# Fitting a nanobody to a BlaI/MecI/CopY family regulator

At the end of a target helix sits an arginine that offers a binder a positive charge, a long side chain to lean on and a backbone open to hydrogen bonding. Nearby lie a cluster of leucines and an acidic helix. The target is a BlaI/MecI/CopY family transcriptional regulator from a Planctomycetota bacterium, and our binder is a 118-residue nanobody.

Target sequence: MLPVTDLQLDVLRVLWARGEAAVAEVCQDLSQQRQLAPTTVATLLSRLAKRGLVTHRSEGRRHLYRALLSETALREQVLDTVTEEVFDGDVAALVCQLLDARGVAPGDLDRVRQLIDGMDPEDGDDR

Starting nanobody: QVQLVETGGGLVQPGGSLKLSCAASGSLSSFLRIGWYRQAPGKQRELVATMFSREAKISEDSVKGRFTISRDNAKNTVYLQMNSLKPEDTAVYYCNALDFYDYDLQYWGQGTQVTVSS

The predicted pose of the binder on its target:
């Protein structure tokens, strides 16, 4: 369960991609997926700002919005919450569950192995 | 039932420093974000700084380079280090957190007064 709605996530993705955006730019980027009026987009951004997930600055007569919640932080927060609430803070148990229970594509397992080797050069046992 | 308790406010001269603390009654992992708002007399409450997991975000341009937010997960505490304080930083500072699961649920501390005056 994500802490934001699908529509809020779509808005955040526009802000992540652009860095900053006015209402019109968010409307433009969402126009192929959703047909939203500029007033609707402005309301969504205002609600995200009230929740402290975006902020804005004035540039002339318009506001430029930027995300305070990054994609990386969202991923990390979701993982931290699941780790604490489901795995009792045991990160290793979470990782083992992902590798064992979900099946790992051969290329993904190799990437995980390479990452672990890079983090612990003293442990050559992974050969 | 989540409680947020601020400490560290007070009177300080311009150019001085203060460190605010916000102790949460539970794990910080239960929040999508936790941080600080401030409200000066006659003004709207504004977001100053917040933490999303380990990422610190300073939302007010006027405090960038002067304020730093940090967290201590073992103590369930978030800190706001305020340096080079100016009279315009005078406000009530509120700890605020957004619940991870309930999109409409925010938690607020009672606030701590920061006064920057000679």

Numbering runs sequentially along each chain and follows no antibody scheme. All structures and effects on binding are computed, and none has been tested by experiment. Each variant makes one swap in the best design so far and is compared with it; only improvements are carried forward.

## CDR3 and CDR1 around the target's Arg51

Q: Would you keep the Y103F variant or drop it?

A: Either would do, since predicted binding hardly shifts; Tyr103 stays. In CDR3, this tyrosine hydrogen-bonds to the backbone of target Leu2 and rests against Pro3, Val4 and Arg51. Phenylalanine keeps the Arg51 contacts and trades the others for target Gln8, so the hydroxyl seems dispensable in this design.

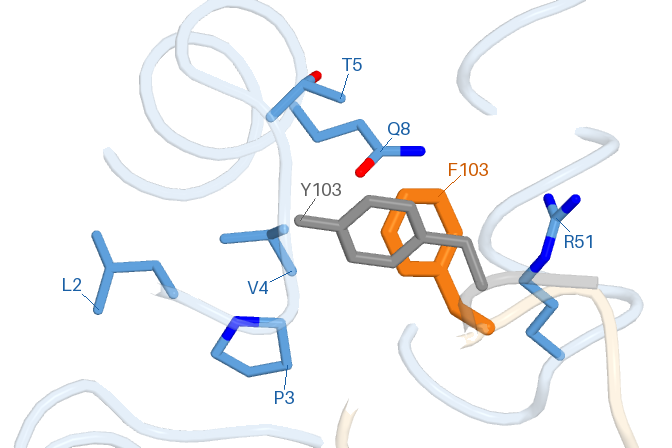
Y103F, with the old side chain gray, the new one orange and target residues, including Leu2, Gln8 and Arg51, blue. Each close-up shows one of several predicted models, with close polar atoms joined by dashes; the description keeps to bonds found in a majority of the models.

Q: Does R33L weaken or strengthen the binder's grip?

A: Neither; the modelled grip is essentially unchanged. Arg33, in CDR1, hydrogen-bonds to the backbone of target Arg51 and touches Gly52. Leucine meets target Leu53 instead, and that nonpolar contact may offset the losses, which include binder Tyr103's bond to target Leu2.

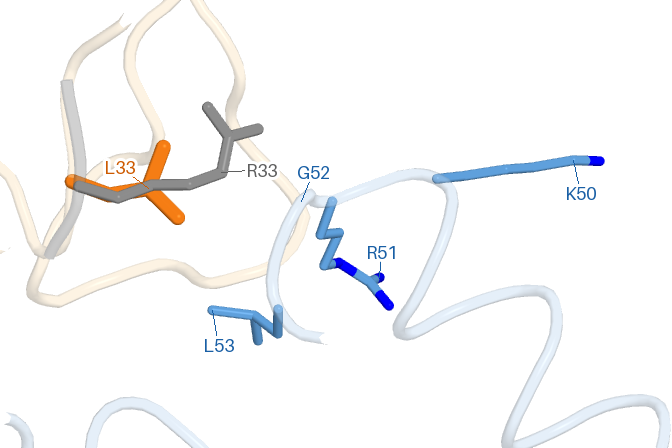
R33L beside target Arg51, Gly52 and Leu53.

Q: Is it true that the L32Y variant binds more poorly than the best design so far?

A: Yes, it is predicted to bind far more poorly. Leu32, in CDR1, nestles against target Pro3 and Leu53. With tyrosine the binder cannot be placed reliably, so no new contacts explain the result. Its bulk or its hydroxyl may be at fault.

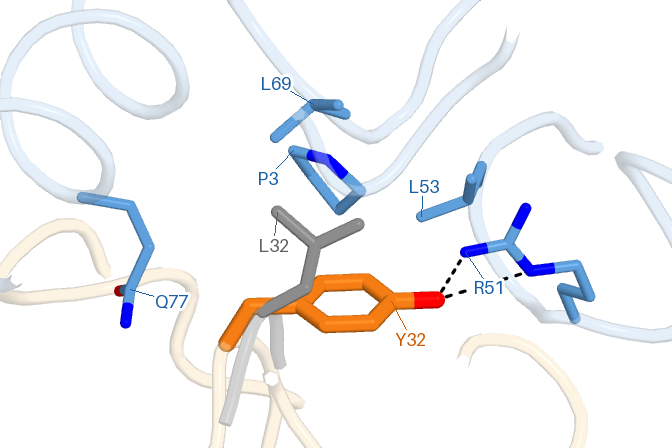
L32Y near target Pro3, Leu53 and Leu69.

## CDR2 along the acidic helix and the strands

Q: Does S53R compromise binding?

A: No, it is a predicted improvement, and we carry it forward. Binder Ser53 hydrogen-bonds to target Asp80 and, through its backbone, to Gln77. Arginine forms a salt bridge with Asp80, while binder Ser59 gains a hydrogen bond to target Thr55. Matching the helix's negative charge probably outweighs the contacts lost with target Gln77 and Ala73.

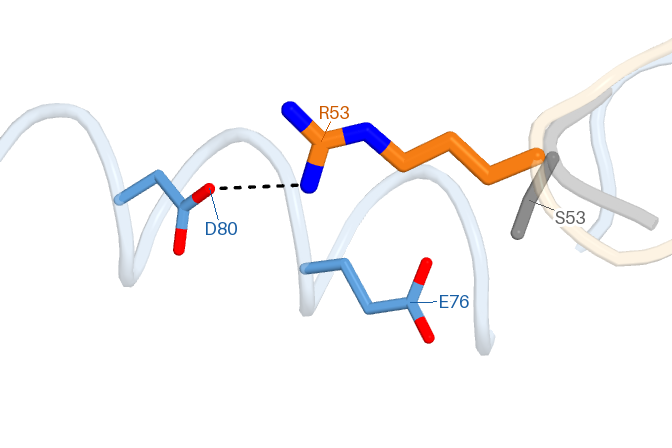
S53R facing target Glu76 and Asp80, with the old binder laid onto the new pose.

Q: Can you tell whether S59P makes this a weaker binder?

A: Not weaker, just about equivalent in the prediction. Proline gives up the serine's hydrogen bond to target Thr55, but lies against Thr55 and Leu68 and bonds through its backbone to target Arg66. The exchange appears even, although the binder's framework Leu47 leaves target Gly52.

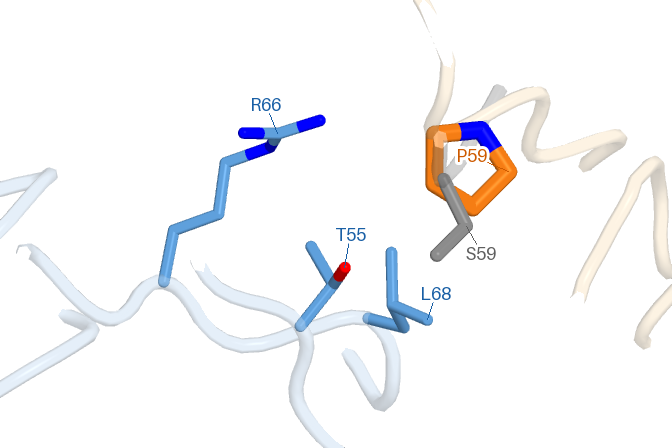
S59P beside target Thr55, Arg66 and Leu68.

Q: Would you keep K57Y or drop it?

A: Drop it; predicted binding suffers. Binder Lys57 lies along target Leu68 and hydrogen-bonds to its backbone. Tyrosine preserves only the packing, and the binder's Leu47 and Ser59 lose contacts too. A rigid ring may be unable to make the bond that a flexible chain can.

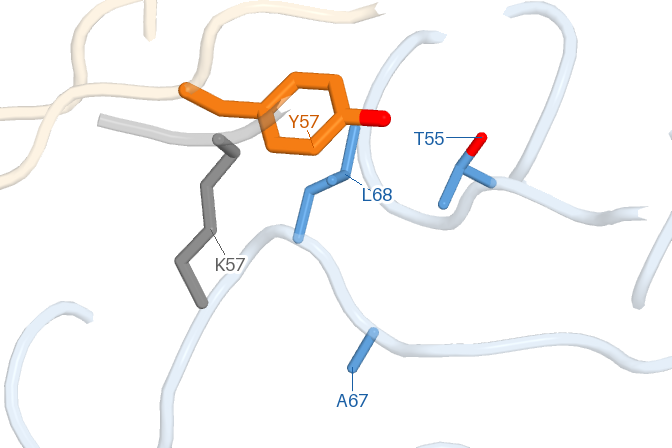
K57Y near target Thr55, Ala67 and Leu68.

## CDR3 between the target's Pro3 and Arg51

Q: Does Y103E weaken the grip or strengthen it?

A: Neither, as computed. In the current design, binder Tyr103 simply rests on target Pro3 and Arg51. Glutamate leaves Pro3 but adds a salt bridge and a backbone hydrogen bond to Arg51, plausibly paying for the missing ring.

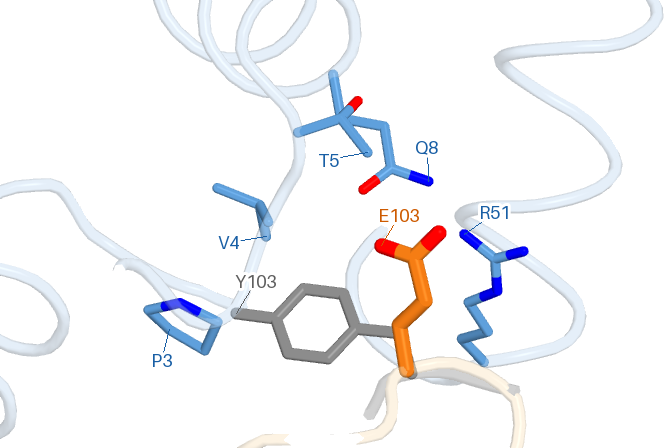
Y103E near target Pro3 and Arg51, with the old binder laid onto the new pose.

Q: A colleague thinks the Y103V variant binds more poorly. Do you agree?

A: Yes, the prediction sides with your colleague. Valine retains the tyrosine's contacts with target Pro3 and Arg51, adding Leu53 and a backbone hydrogen bond to Arg51. These gains do not explain the decline: a busier interface need not be a better one.

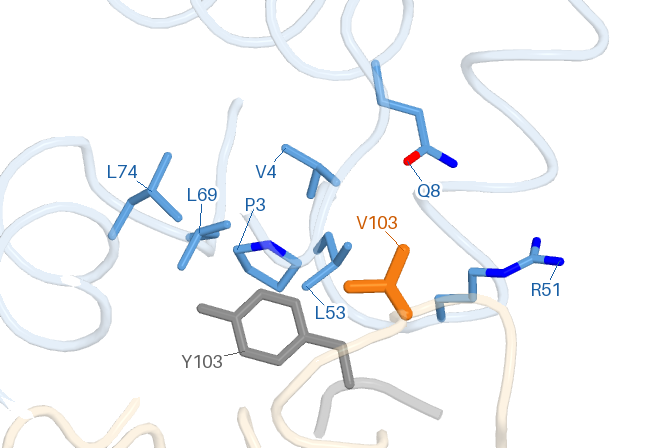
Y103V among target Pro3, Arg51 and Leu53.

## CDR2 and CDR1 over the target's loops

Q: Does F52Y compromise binding relative to the best design so far?

A: Yes, predicted binding falls sharply. Phe52, in CDR2, covers target Leu68 and Leu69. Tyrosine bonds to the Leu68 backbone and touches Leu69 and Ala73, but binder Leu47, Glu55 and Ser59 lose their respective contacts with target Gly52, Ser70 and Thr55. Accommodating the hydroxyl seems to unsettle its surroundings.

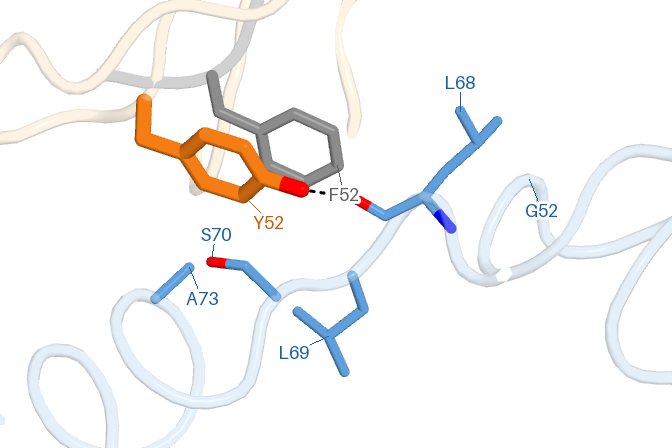
F52Y against target Leu68, Leu69 and Ala73.

Q: Might F52R make this a weaker binder?

A: Yes, it is expected to be much weaker. No trustworthy bound arrangement emerges, so we can only infer that a charged side chain is a poor replacement for phenylalanine on the target's leucines.

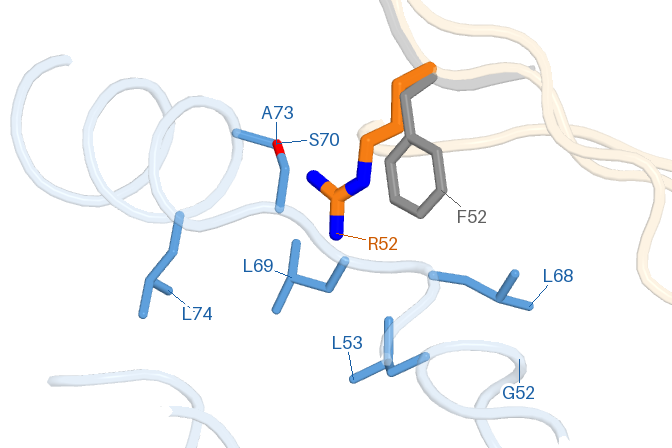
F52R near target Leu53, Leu68 and Leu69, with the variant laid onto the earlier design's pose.

Q: Should we keep R33N or drop it?

A: Drop it; modelled binding weakens. Asparagine preserves the arginine's hydrogen bond to the backbone of target Arg51 but no longer touches Gly52. Since leucine is tolerated without that bond, packing against this loop may matter more than bonding to it.

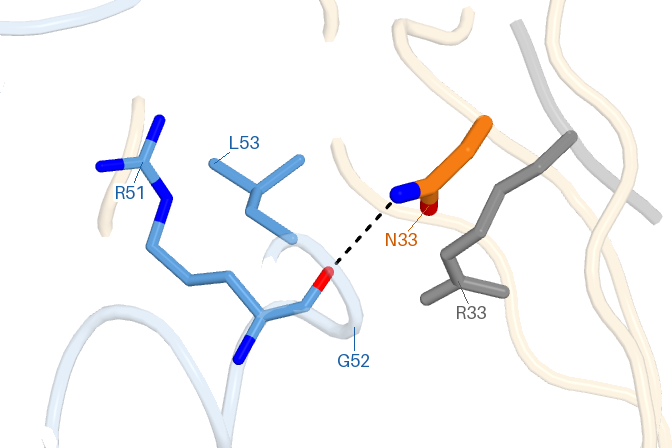
R33N beside target Arg51, Gly52 and Leu53.

## CDR2 beside the target's strands

Q: Would you say K57Q weakens or strengthens the grip?

A: Neither; the predicted grip is about the same. Like lysine, glutamine lies along target Leu68 and bonds to its backbone. Taken with K57Y, this suggests that the hydrogen bond matters more than the charge.

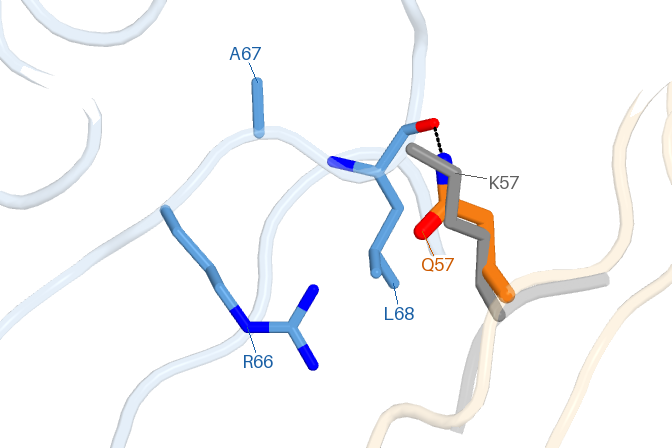
K57Q alongside target Arg66, Ala67 and Leu68.

Q: Is it true that the S59Y variant binds more poorly?

A: Yes, far more poorly, by prediction. The serine's bond to target Thr55 disappears, and tyrosine only grazes target Arg66. The binder shifts position, making some new contacts but breaking those of its Leu47 with target Gly52 and its Glu55 with target Ser70. The ring is probably too large for this spot.

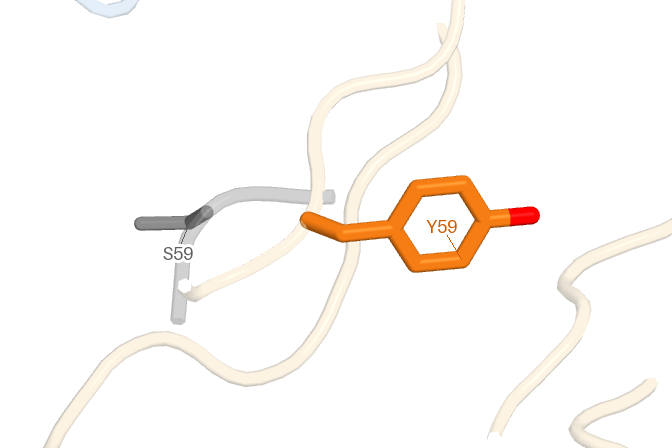
S59Y, with the old binder laid onto the new pose and no target residue close enough to draw.

Q: Does I58N compromise binding?

A: Yes, severely in the model. Binder Ile58 bonds through its backbone to target Arg66, whereas asparagine makes no lasting contact, and binder Leu47 and Ser59 lose contacts as well. Asparagine has the same backbone atoms, so the isoleucine side chain presumably helps hold this segment in place.

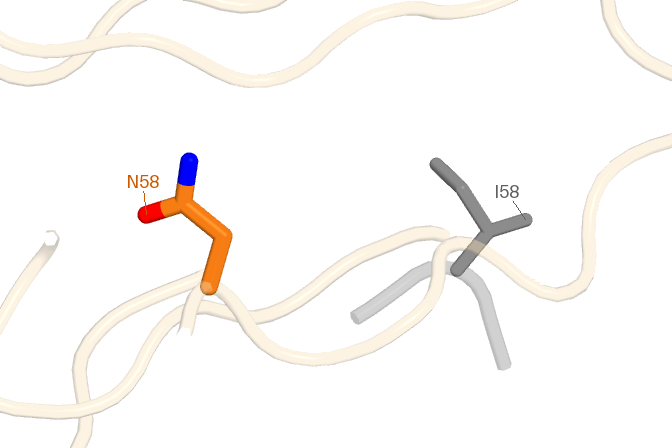
I58N, with the old binder laid onto the new pose and no target residue near enough to show.

## CDR1 and CDR2 around the target's Leu69

Q: Can you tell whether L32F makes this a weaker binder?

A: It is predicted to be stronger, in fact, and joins S53R in the best design so far. Before the swap, binder Leu32 only brushes target Leu53 and Leu69. Phenylalanine settles against target Pro3, Leu69 and Gln77, apparently filling spare room. That points to the hydroxyl as the trouble in L32Y, although that variant also lacks S53R.

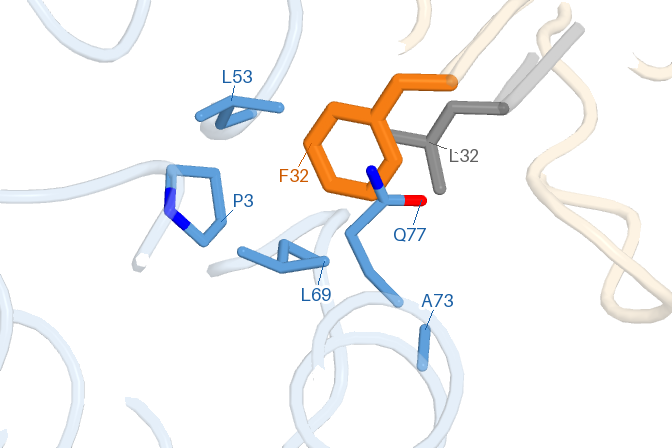
L32F among target Pro3, Leu69 and Gln77.

Q: Would you keep the F52I variant or drop it?

A: Keep it; computed binding improves, and we build on it. Binder Phe52 now touches target Leu53, Leu68, Leu69 and Ala73, and isoleucine retains just Leu68 and Leu69. Although CDR3 loses some packing, binder Arg53 gains contact with target Ala73, a salt bridge to Glu76 and a hydrogen bond to Gln77. A smaller nonpolar neighbour may let that arginine approach the helix.

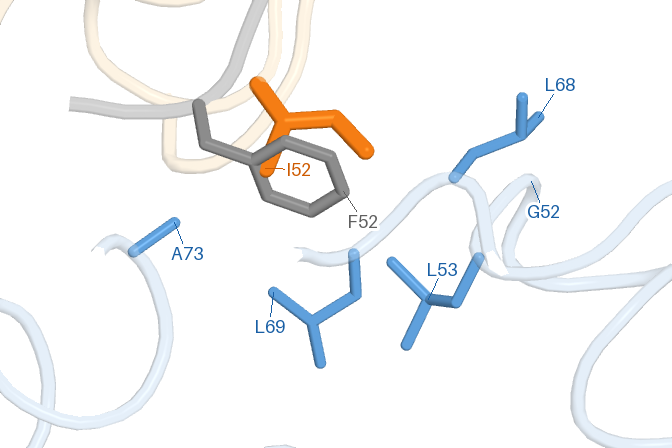
F52I near target Leu53, Leu68, Leu69 and Ala73.

## The CDR3 and CDR2 flanks

Q: With Phe32 and Ile52 now in the binder, does Y103E weaken or strengthen the grip?

A: It greatly weakens the predicted grip. Tyr103 here rests on target Leu2, Pro3 and Arg51 and hydrogen-bonds to Arg51 and Gln77. Glutamate forms salt bridges with target Arg47 and Arg51 but, of the old contacts, keeps only the Arg51 packing. Binder Arg53 also loses its bridge to target Glu76. A swap that was neutral has become costly, probably because the tyrosine now does more.

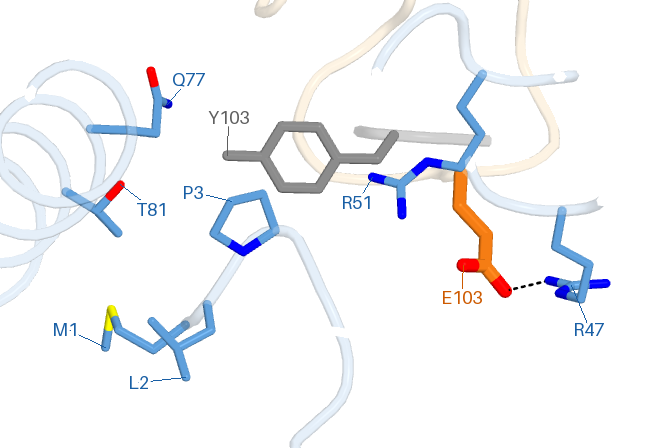
Y103E among target Pro3, Arg47, Arg51 and Gln77.

Q: A colleague suspects the S59L variant binds more poorly. Is that so?

A: Yes, predicted binding is weaker. Binder Ser59 now hydrogen-bonds to target Thr55 and Arg66. Leucine keeps the Arg66 bond and touches Leu68 but abandons Thr55, while binder Lys57 and Ile58 lose their hydrogen bonds to the target. As with tyrosine, bulk seems to disturb this stretch.

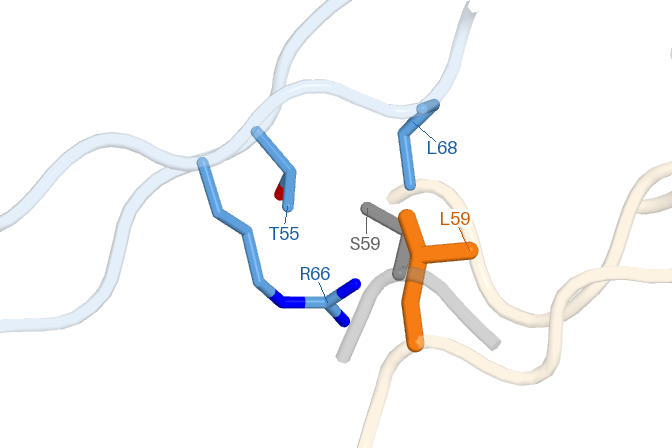
S59L beside target Thr55, Arg66 and Leu68.

## The whole interface

The best design overall combines S53R, L32F and F52I. It is predicted to bind far better than the starting nanobody, and its interface is modelled with confidence.

Final sequence: QVQLVETGGGLVQPGGSLKLSCAASGSLSSFFRIGWYRQAPGKQRELVATMIRREAKISEDSVKGRFTISRDNAKNTVYLQMNSLKPEDTAVYYCNALDFYDYDLQYWGQGTQVTVSS

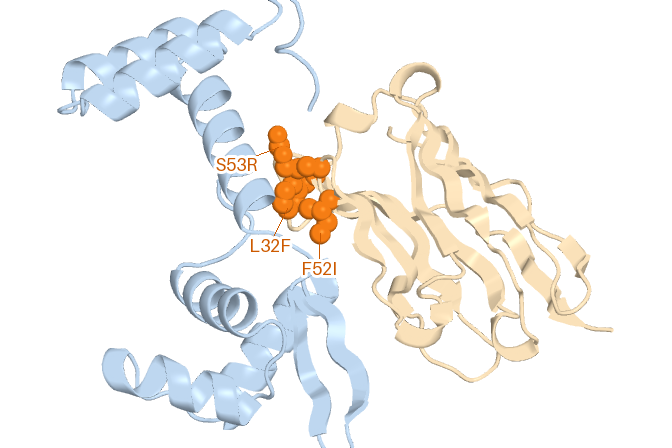
The final complex, with the target pale blue, the binder pale orange and the side chains changed by L32F, F52I and S53R as orange spheres.

So what does this target want? At the centre, the predictions favor nonpolar side chains: binder Phe32 against target Pro3 and Gln77, and binder Ile52 on target Leu68 and Leu69. Along the acidic helix they favor positive charge, with binder Arg53 pairing with target Glu76 and Asp80.

On the flanks, they favor a flexible hydrogen-bond donor at binder position 57, isoleucine at 58 and a compact serine or proline at 59. Near target Arg51, they favor a side chain long enough to pack at binder position 33, and tyrosine at 103.

They disfavor tyrosine at binder positions 32, 52 and 57, arginine at 52, asparagine at 33 or 58, bulk at 59 and valine at 103. Glutamate at 103 is also disfavored once the centre is repacked, so a tolerated swap deserves another look whenever its surroundings change.